Interviewer: The target is DNA primase from Legionellales: MRNKMNRFKKKFNRDSLPNPGQYFREQGLKLTGGGEWKSALCPFHADTNPSLRLRLDSGGFRCMSCGVHGGDVLAFHMQLYKIDFITAAKQLGAWEDRP

The starting nanobody is: QVQLQESGGGLVQAGGSLRLSCAASGGNIIPPNMAWFRQAPGKAREFAAGIRAAGDFTDYEDSVKGRFTISRDNAKNTMYLQMNSLKPEDTAVYYCAALSAISYRVRLSPDEYDYWGKGTQVTVSS

Designer: All the structures and outcomes here are computed, and only experiments could confirm the predicted effects on binding.

Interviewer: Numbering sequentially along each chain, we begin with the binder's alanine 101 to arginine. In CDR3, this alanine grazes the target's Gln27 and Gly28. What happens?

Designer: The variant scores above the starting design and becomes the running best. Arg101 rests against Gly28, perhaps because it reaches further, while the binder's Tyr104 stops packing against target Cys42.

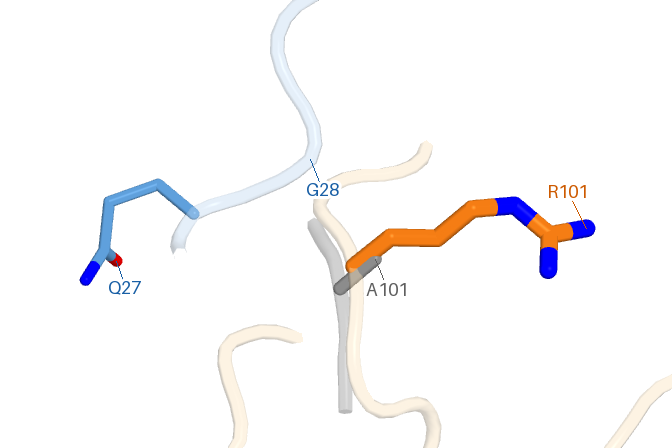
Alanine 101 to arginine, with the old side chain gray, the new one orange, and target Gln27 and Gly28 blue. Here and below, any dashes link polar atoms that lie close in one sampled model; the text counts only contacts that most of the models share.

Interviewer: Next come alanine 54 to glycine and serine 109 to aspartate. Ala54, in CDR2, touches target Lys82 and shares a backbone hydrogen bond with target Leu80. Ser109, in CDR3, has no lasting contact.

Designer: The pair scores above the running best, and both are kept. Gly54 retains the hydrogen bond without touching Lys82, and Asp109 stays off the target. Glycine may ease a close approach, but neither mutation is tested alone.

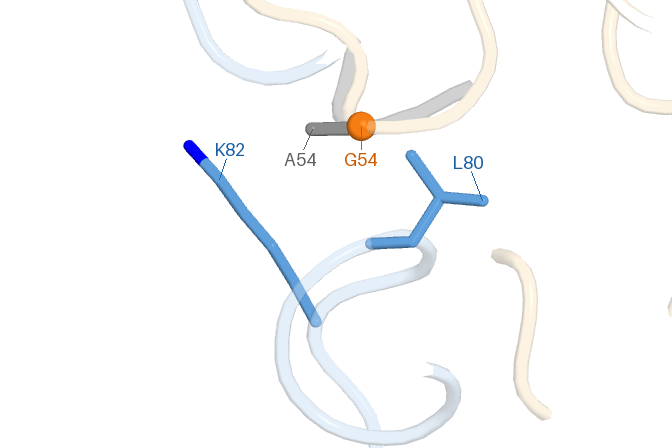
Alanine 54 to glycine, with target Leu80 and Lys82.

Interviewer: What about aspartate 56 to glycine with tyrosine 104 to tryptophan? Asp56, in CDR2, forms a salt bridge with target Lys82. Tyr104, in CDR3, lies against target Leu41, Cys42 and Pro43 in this model, hydrogen-bonding to Leu41's backbone.

Designer: That scores far below the running best and is dropped. No reliable binding arrangement is predicted, so the cause is uncertain. Glycine cannot form the salt bridge, and tryptophan is bulkier than tyrosine and lacks its hydroxyl. Either could matter.

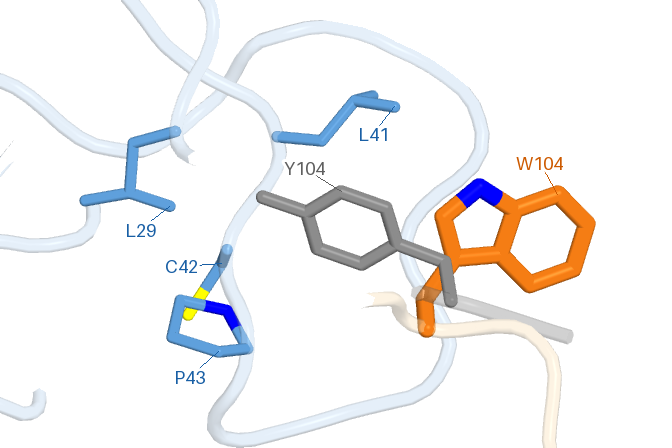
Tyrosine 104 to tryptophan, with target Leu29, Leu41, Cys42 and Pro43.

Interviewer: And arginine 52 to tyrosine with isoleucine 102 to serine? Arg52, in CDR2, hydrogen-bonds to the target backbone at Pro43 and His45. Ile102, in CDR3, touches target Gln27 and Pro43 and pairs its backbone with Gln27's.

Designer: This variant scores below the running best, so neither stays. Both new residues hydrogen-bond to Gln27's backbone, with Tyr52 touching Pro43 and Ser102 touching Gln27. Losing arginine's bonds, isoleucine's hydrophobic bulk, or both may be responsible.

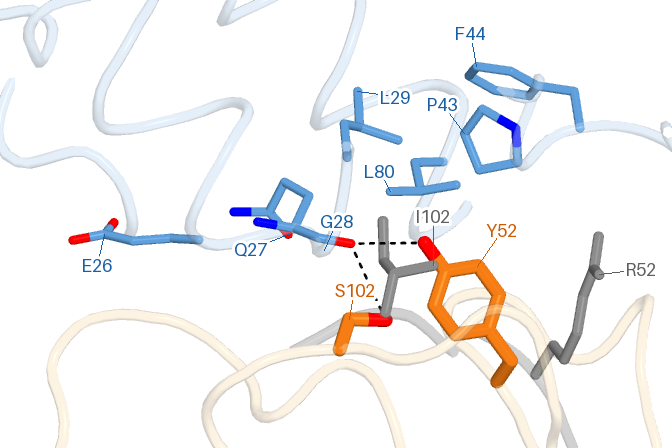
Arginine 52 to tyrosine and isoleucine 102 to serine, with target residues including Gln27 and Pro43.

Interviewer: How does aspartate 56 to asparagine fare, at the salt bridge with target Lys82?

Designer: It scores about level with the running best and is not adopted. Asn56 hydrogen-bonds to Lys82, suggesting that a neutral polar partner can stand in for the charge.

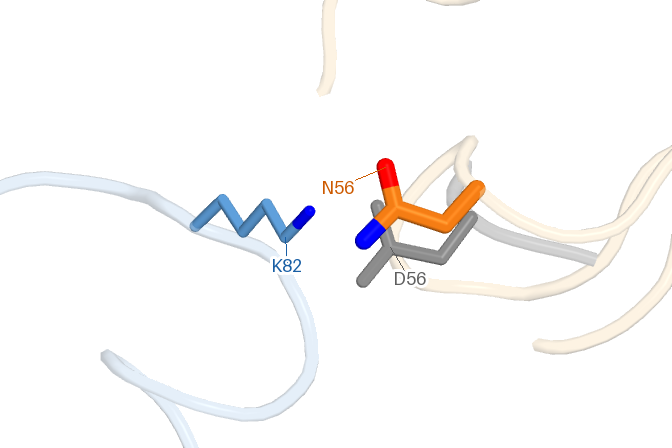
Aspartate 56 to asparagine, with target Lys82.

Interviewer: In CDR1, what about proline 31 to phenylalanine? The proline only brushes target Tyr81.

Designer: The variant scores above the running best and replaces it. Phe31 touches Tyr81 just as lightly, so the contacts don't explain the gain.

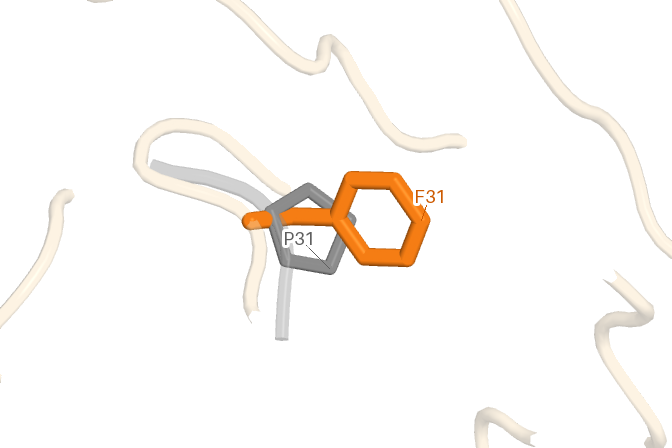
Proline 31 to phenylalanine in the binder.

Interviewer: Then asparagine 28 to serine, where the CDR1 asparagine leans on target Gln91?

Designer: It scores much the same as the running best, and Asn28 stays. The shorter serine hardly reaches Gln91, so that contact probably contributes little.

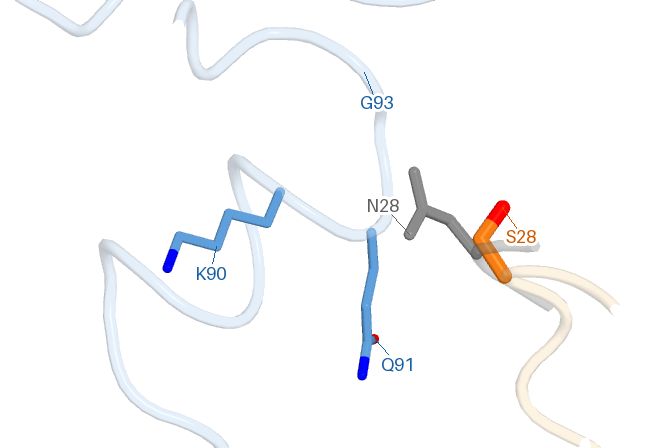
Asparagine 28 to serine, with target Lys90, Gln91 and Gly93.

Interviewer: And next door, isoleucine 29 to threonine? The isoleucine has no consistent target contact.

Designer: This roughly ties with the running best and is left out. Threonine finds no partner either, which may be why the added polarity matters little.

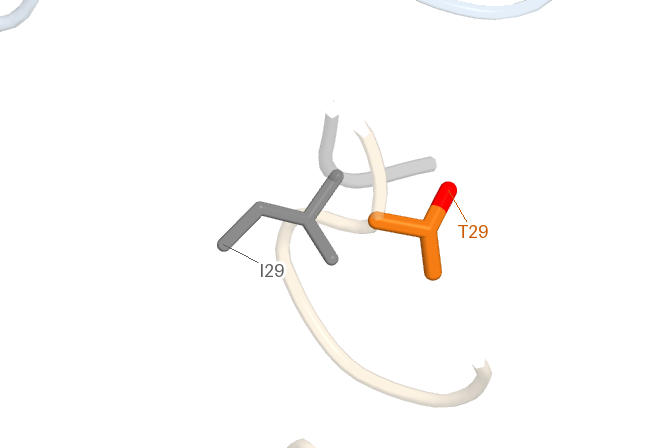
Isoleucine 29 to threonine in the binder.

Interviewer: What of asparagine 33 to tyrosine with phenylalanine 57 to isoleucine? Asn33, in CDR1, makes no stable contact, while Phe57, in CDR2, sits against target Phe44 and His45.

Designer: Together they score below the running best and are discarded. Tyr33 gains no contact, and Ile57 keeps His45 but loses Phe44. Reduced aromatic packing might contribute, though this variant cannot separate the mutations.

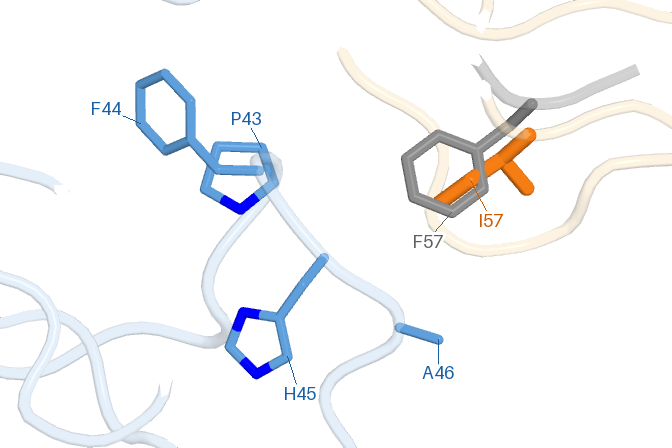
Phenylalanine 57 to isoleucine, with target Pro43, Phe44, His45 and Ala46.

Interviewer: In CDR3, take serine 100 to alanine with arginine 105 to glutamate. Ser100 skims target Glu26, and Arg105 has no regular partner on the target.

Designer: The variant scores about even with the running best, which stands. Ala100 still skims Glu26, and Glu105 remains unengaged. Both positions seem peripheral.

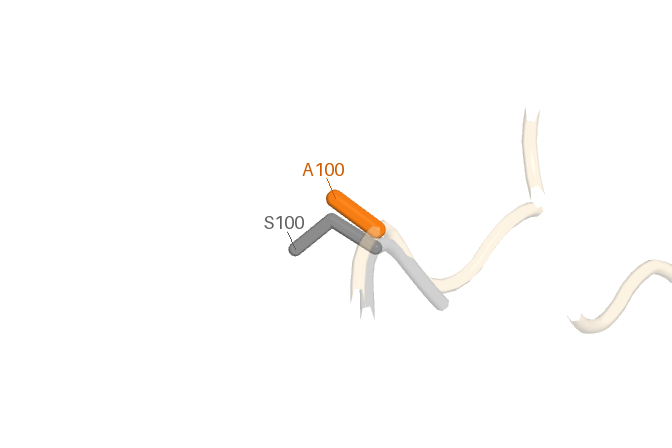
Serine 100 to alanine in the binder.

Interviewer: What does asparagine 33 to tyrosine do alone, given that the asparagine holds no target contact?

Designer: It scores below the running best and is rejected. Tyr33 makes no lasting contact, yet the binder's Phe57 loses target Phe44, so the larger ring may disturb the neighbouring loop. This mutation could account for the earlier paired loss, leaving Ile57's effect unresolved.

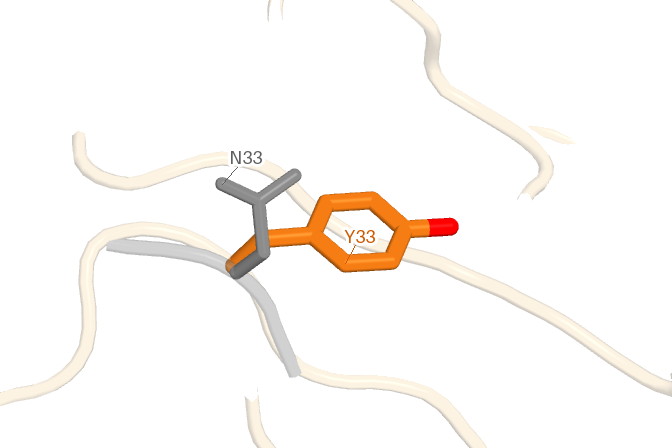
Asparagine 33 to tyrosine in the binder.

Interviewer: Consider glycine 54 to arginine with phenylalanine 57 to valine. Gly54 bonds to target Leu80's backbone, and Phe57 touches target Phe44 and His45.

Designer: The pair scores far below the running best, and neither is kept. Arg54 trades the Leu80 bond for one to target Gln79's backbone and presses against Phe44, Leu80 and the target's positively charged Lys82. Binder Asp56 loses its salt bridge, and Val57 comes off the target. Crowding, charge repulsion and lost packing are all plausible causes.

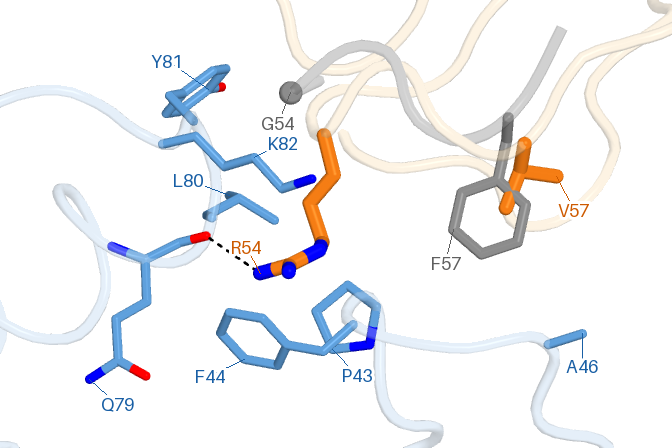
Glycine 54 to arginine and phenylalanine 57 to valine, with target residues including Phe44, Gln79, Leu80 and Lys82.

Interviewer: How about tyrosine 104 to lysine? The tyrosine lies against target Leu41 and Pro43 and hydrogen-bonds to Leu41's backbone.

Designer: Lysine scores below the running best, so tyrosine stays. Lys104 only grazes Leu41. A flexible, charged chain seems a poor substitute for a ring that covers nonpolar surface while offering a hydrogen bond.

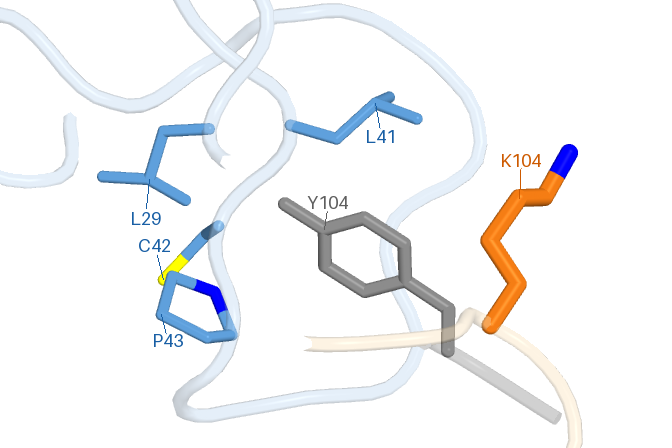
Tyrosine 104 to lysine, with target Leu29, Leu41, Cys42 and Pro43.

Interviewer: And arginine 105 to glutamate with leucine 108 to alanine? Neither CDR3 residue consistently meets the target.

Designer: They score on a par with the running best and are not carried forward. The replacements make no stable contact either, which probably explains the tolerance.

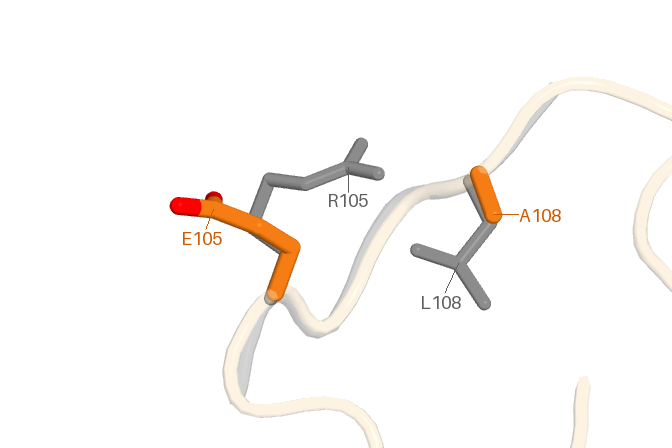
Arginine 105 to glutamate and leucine 108 to alanine in the binder.

Interviewer: What about phenylalanine 57 to tyrosine with arginine 101 to lysine? Phe57 touches target Phe44 and His45, and Arg101 touches target Gly28.

Designer: The variant scores about the same as the running best, which is retained. Tyr57 touches target His45 and Ala46, hydrogen-bonding to Ala46's backbone. Lys101 touches target Gln27 and Gly28 and bonds to target Arg25's backbone. Binder Ile30 and Arg52 gain hydrogen bonds to target Tyr81 and His45, respectively. These bonds may merely offset the cost of displacing water.

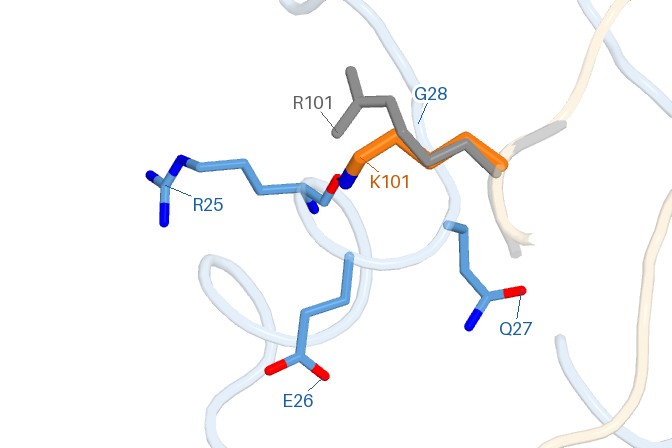
Arginine 101 to lysine, with target Arg25, Glu26, Gln27 and Gly28.

Interviewer: And glycine 54 to aspartate, where glycine shares that backbone bond with target Leu80?

Designer: It scores far below the running best and is dropped. Asp54 touches target Lys82 without forming a salt bridge, and the Leu80 bond disappears, although binder Phe57 gains contact with target Ala46. Alanine and glycine keep that bond, while the arginine and aspartate variants lose it, suggesting that small size matters more here than charge.

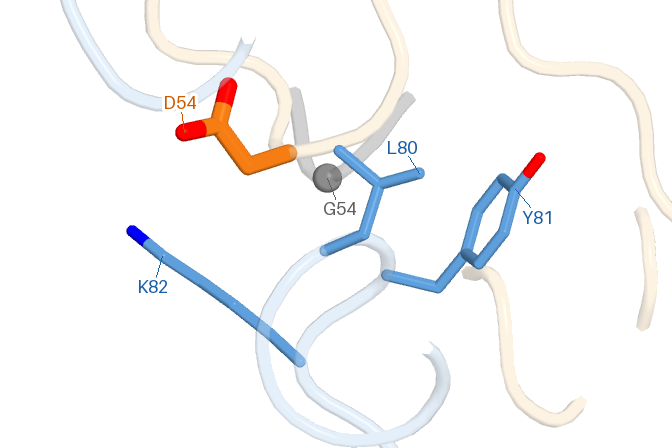
Glycine 54 to aspartate, with target Leu80, Tyr81 and Lys82.

Interviewer: Which design comes out best overall?

Designer: The one combining proline 31 to phenylalanine, alanine 54 to glycine, alanine 101 to arginine and serine 109 to aspartate. It scores far above the start, with a confidently predicted interface.

Its sequence is: QVQLQESGGGLVQAGGSLRLSCAASGGNIIFPNMAWFRQAPGKAREFAAGIRAGGDFTDYEDSVKGRFTISRDNAKNTMYLQMNSLKPEDTAVYYCAALSRISYRVRLDPDEYDYWGKGTQVTVSS

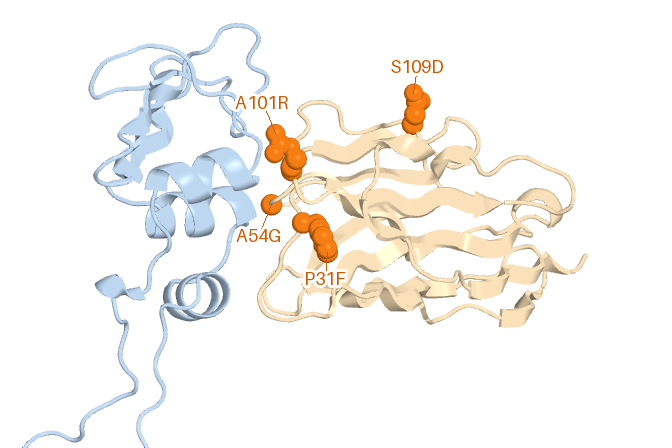
The final complex, with the target pale blue, the binder pale orange and the mutated side chains as orange spheres.

Interviewer: So what does this target want from a binder?

Designer: Around the target's Leu80 to Lys82, the predictions favor a tiny residue at binder position 54, preserving the backbone hydrogen bond, and aspartate or asparagine at 56, facing Lys82. Binder Ile30, Ala53 and framework Asn74 rest against target Tyr81, though no alternatives are tested.

Along the target's Leu41 to His45 loop, they favor tyrosine at binder position 104 and accept phenylalanine or tyrosine at 57. Binder Arg52 bonds to that loop's backbone, and hydrophobic Ile102 touches target Gln27, Leu29 and Pro43, but their value is tested only jointly. A long, basic side chain at binder position 101 suits the surface at target Gly28, and binder Phe31 is favored for unclear reasons.

The predictions argue against larger, charged residues at binder position 54, tyrosine at 33 and lysine at 104, and extra hydrogen bonds do not guarantee stronger predicted binding.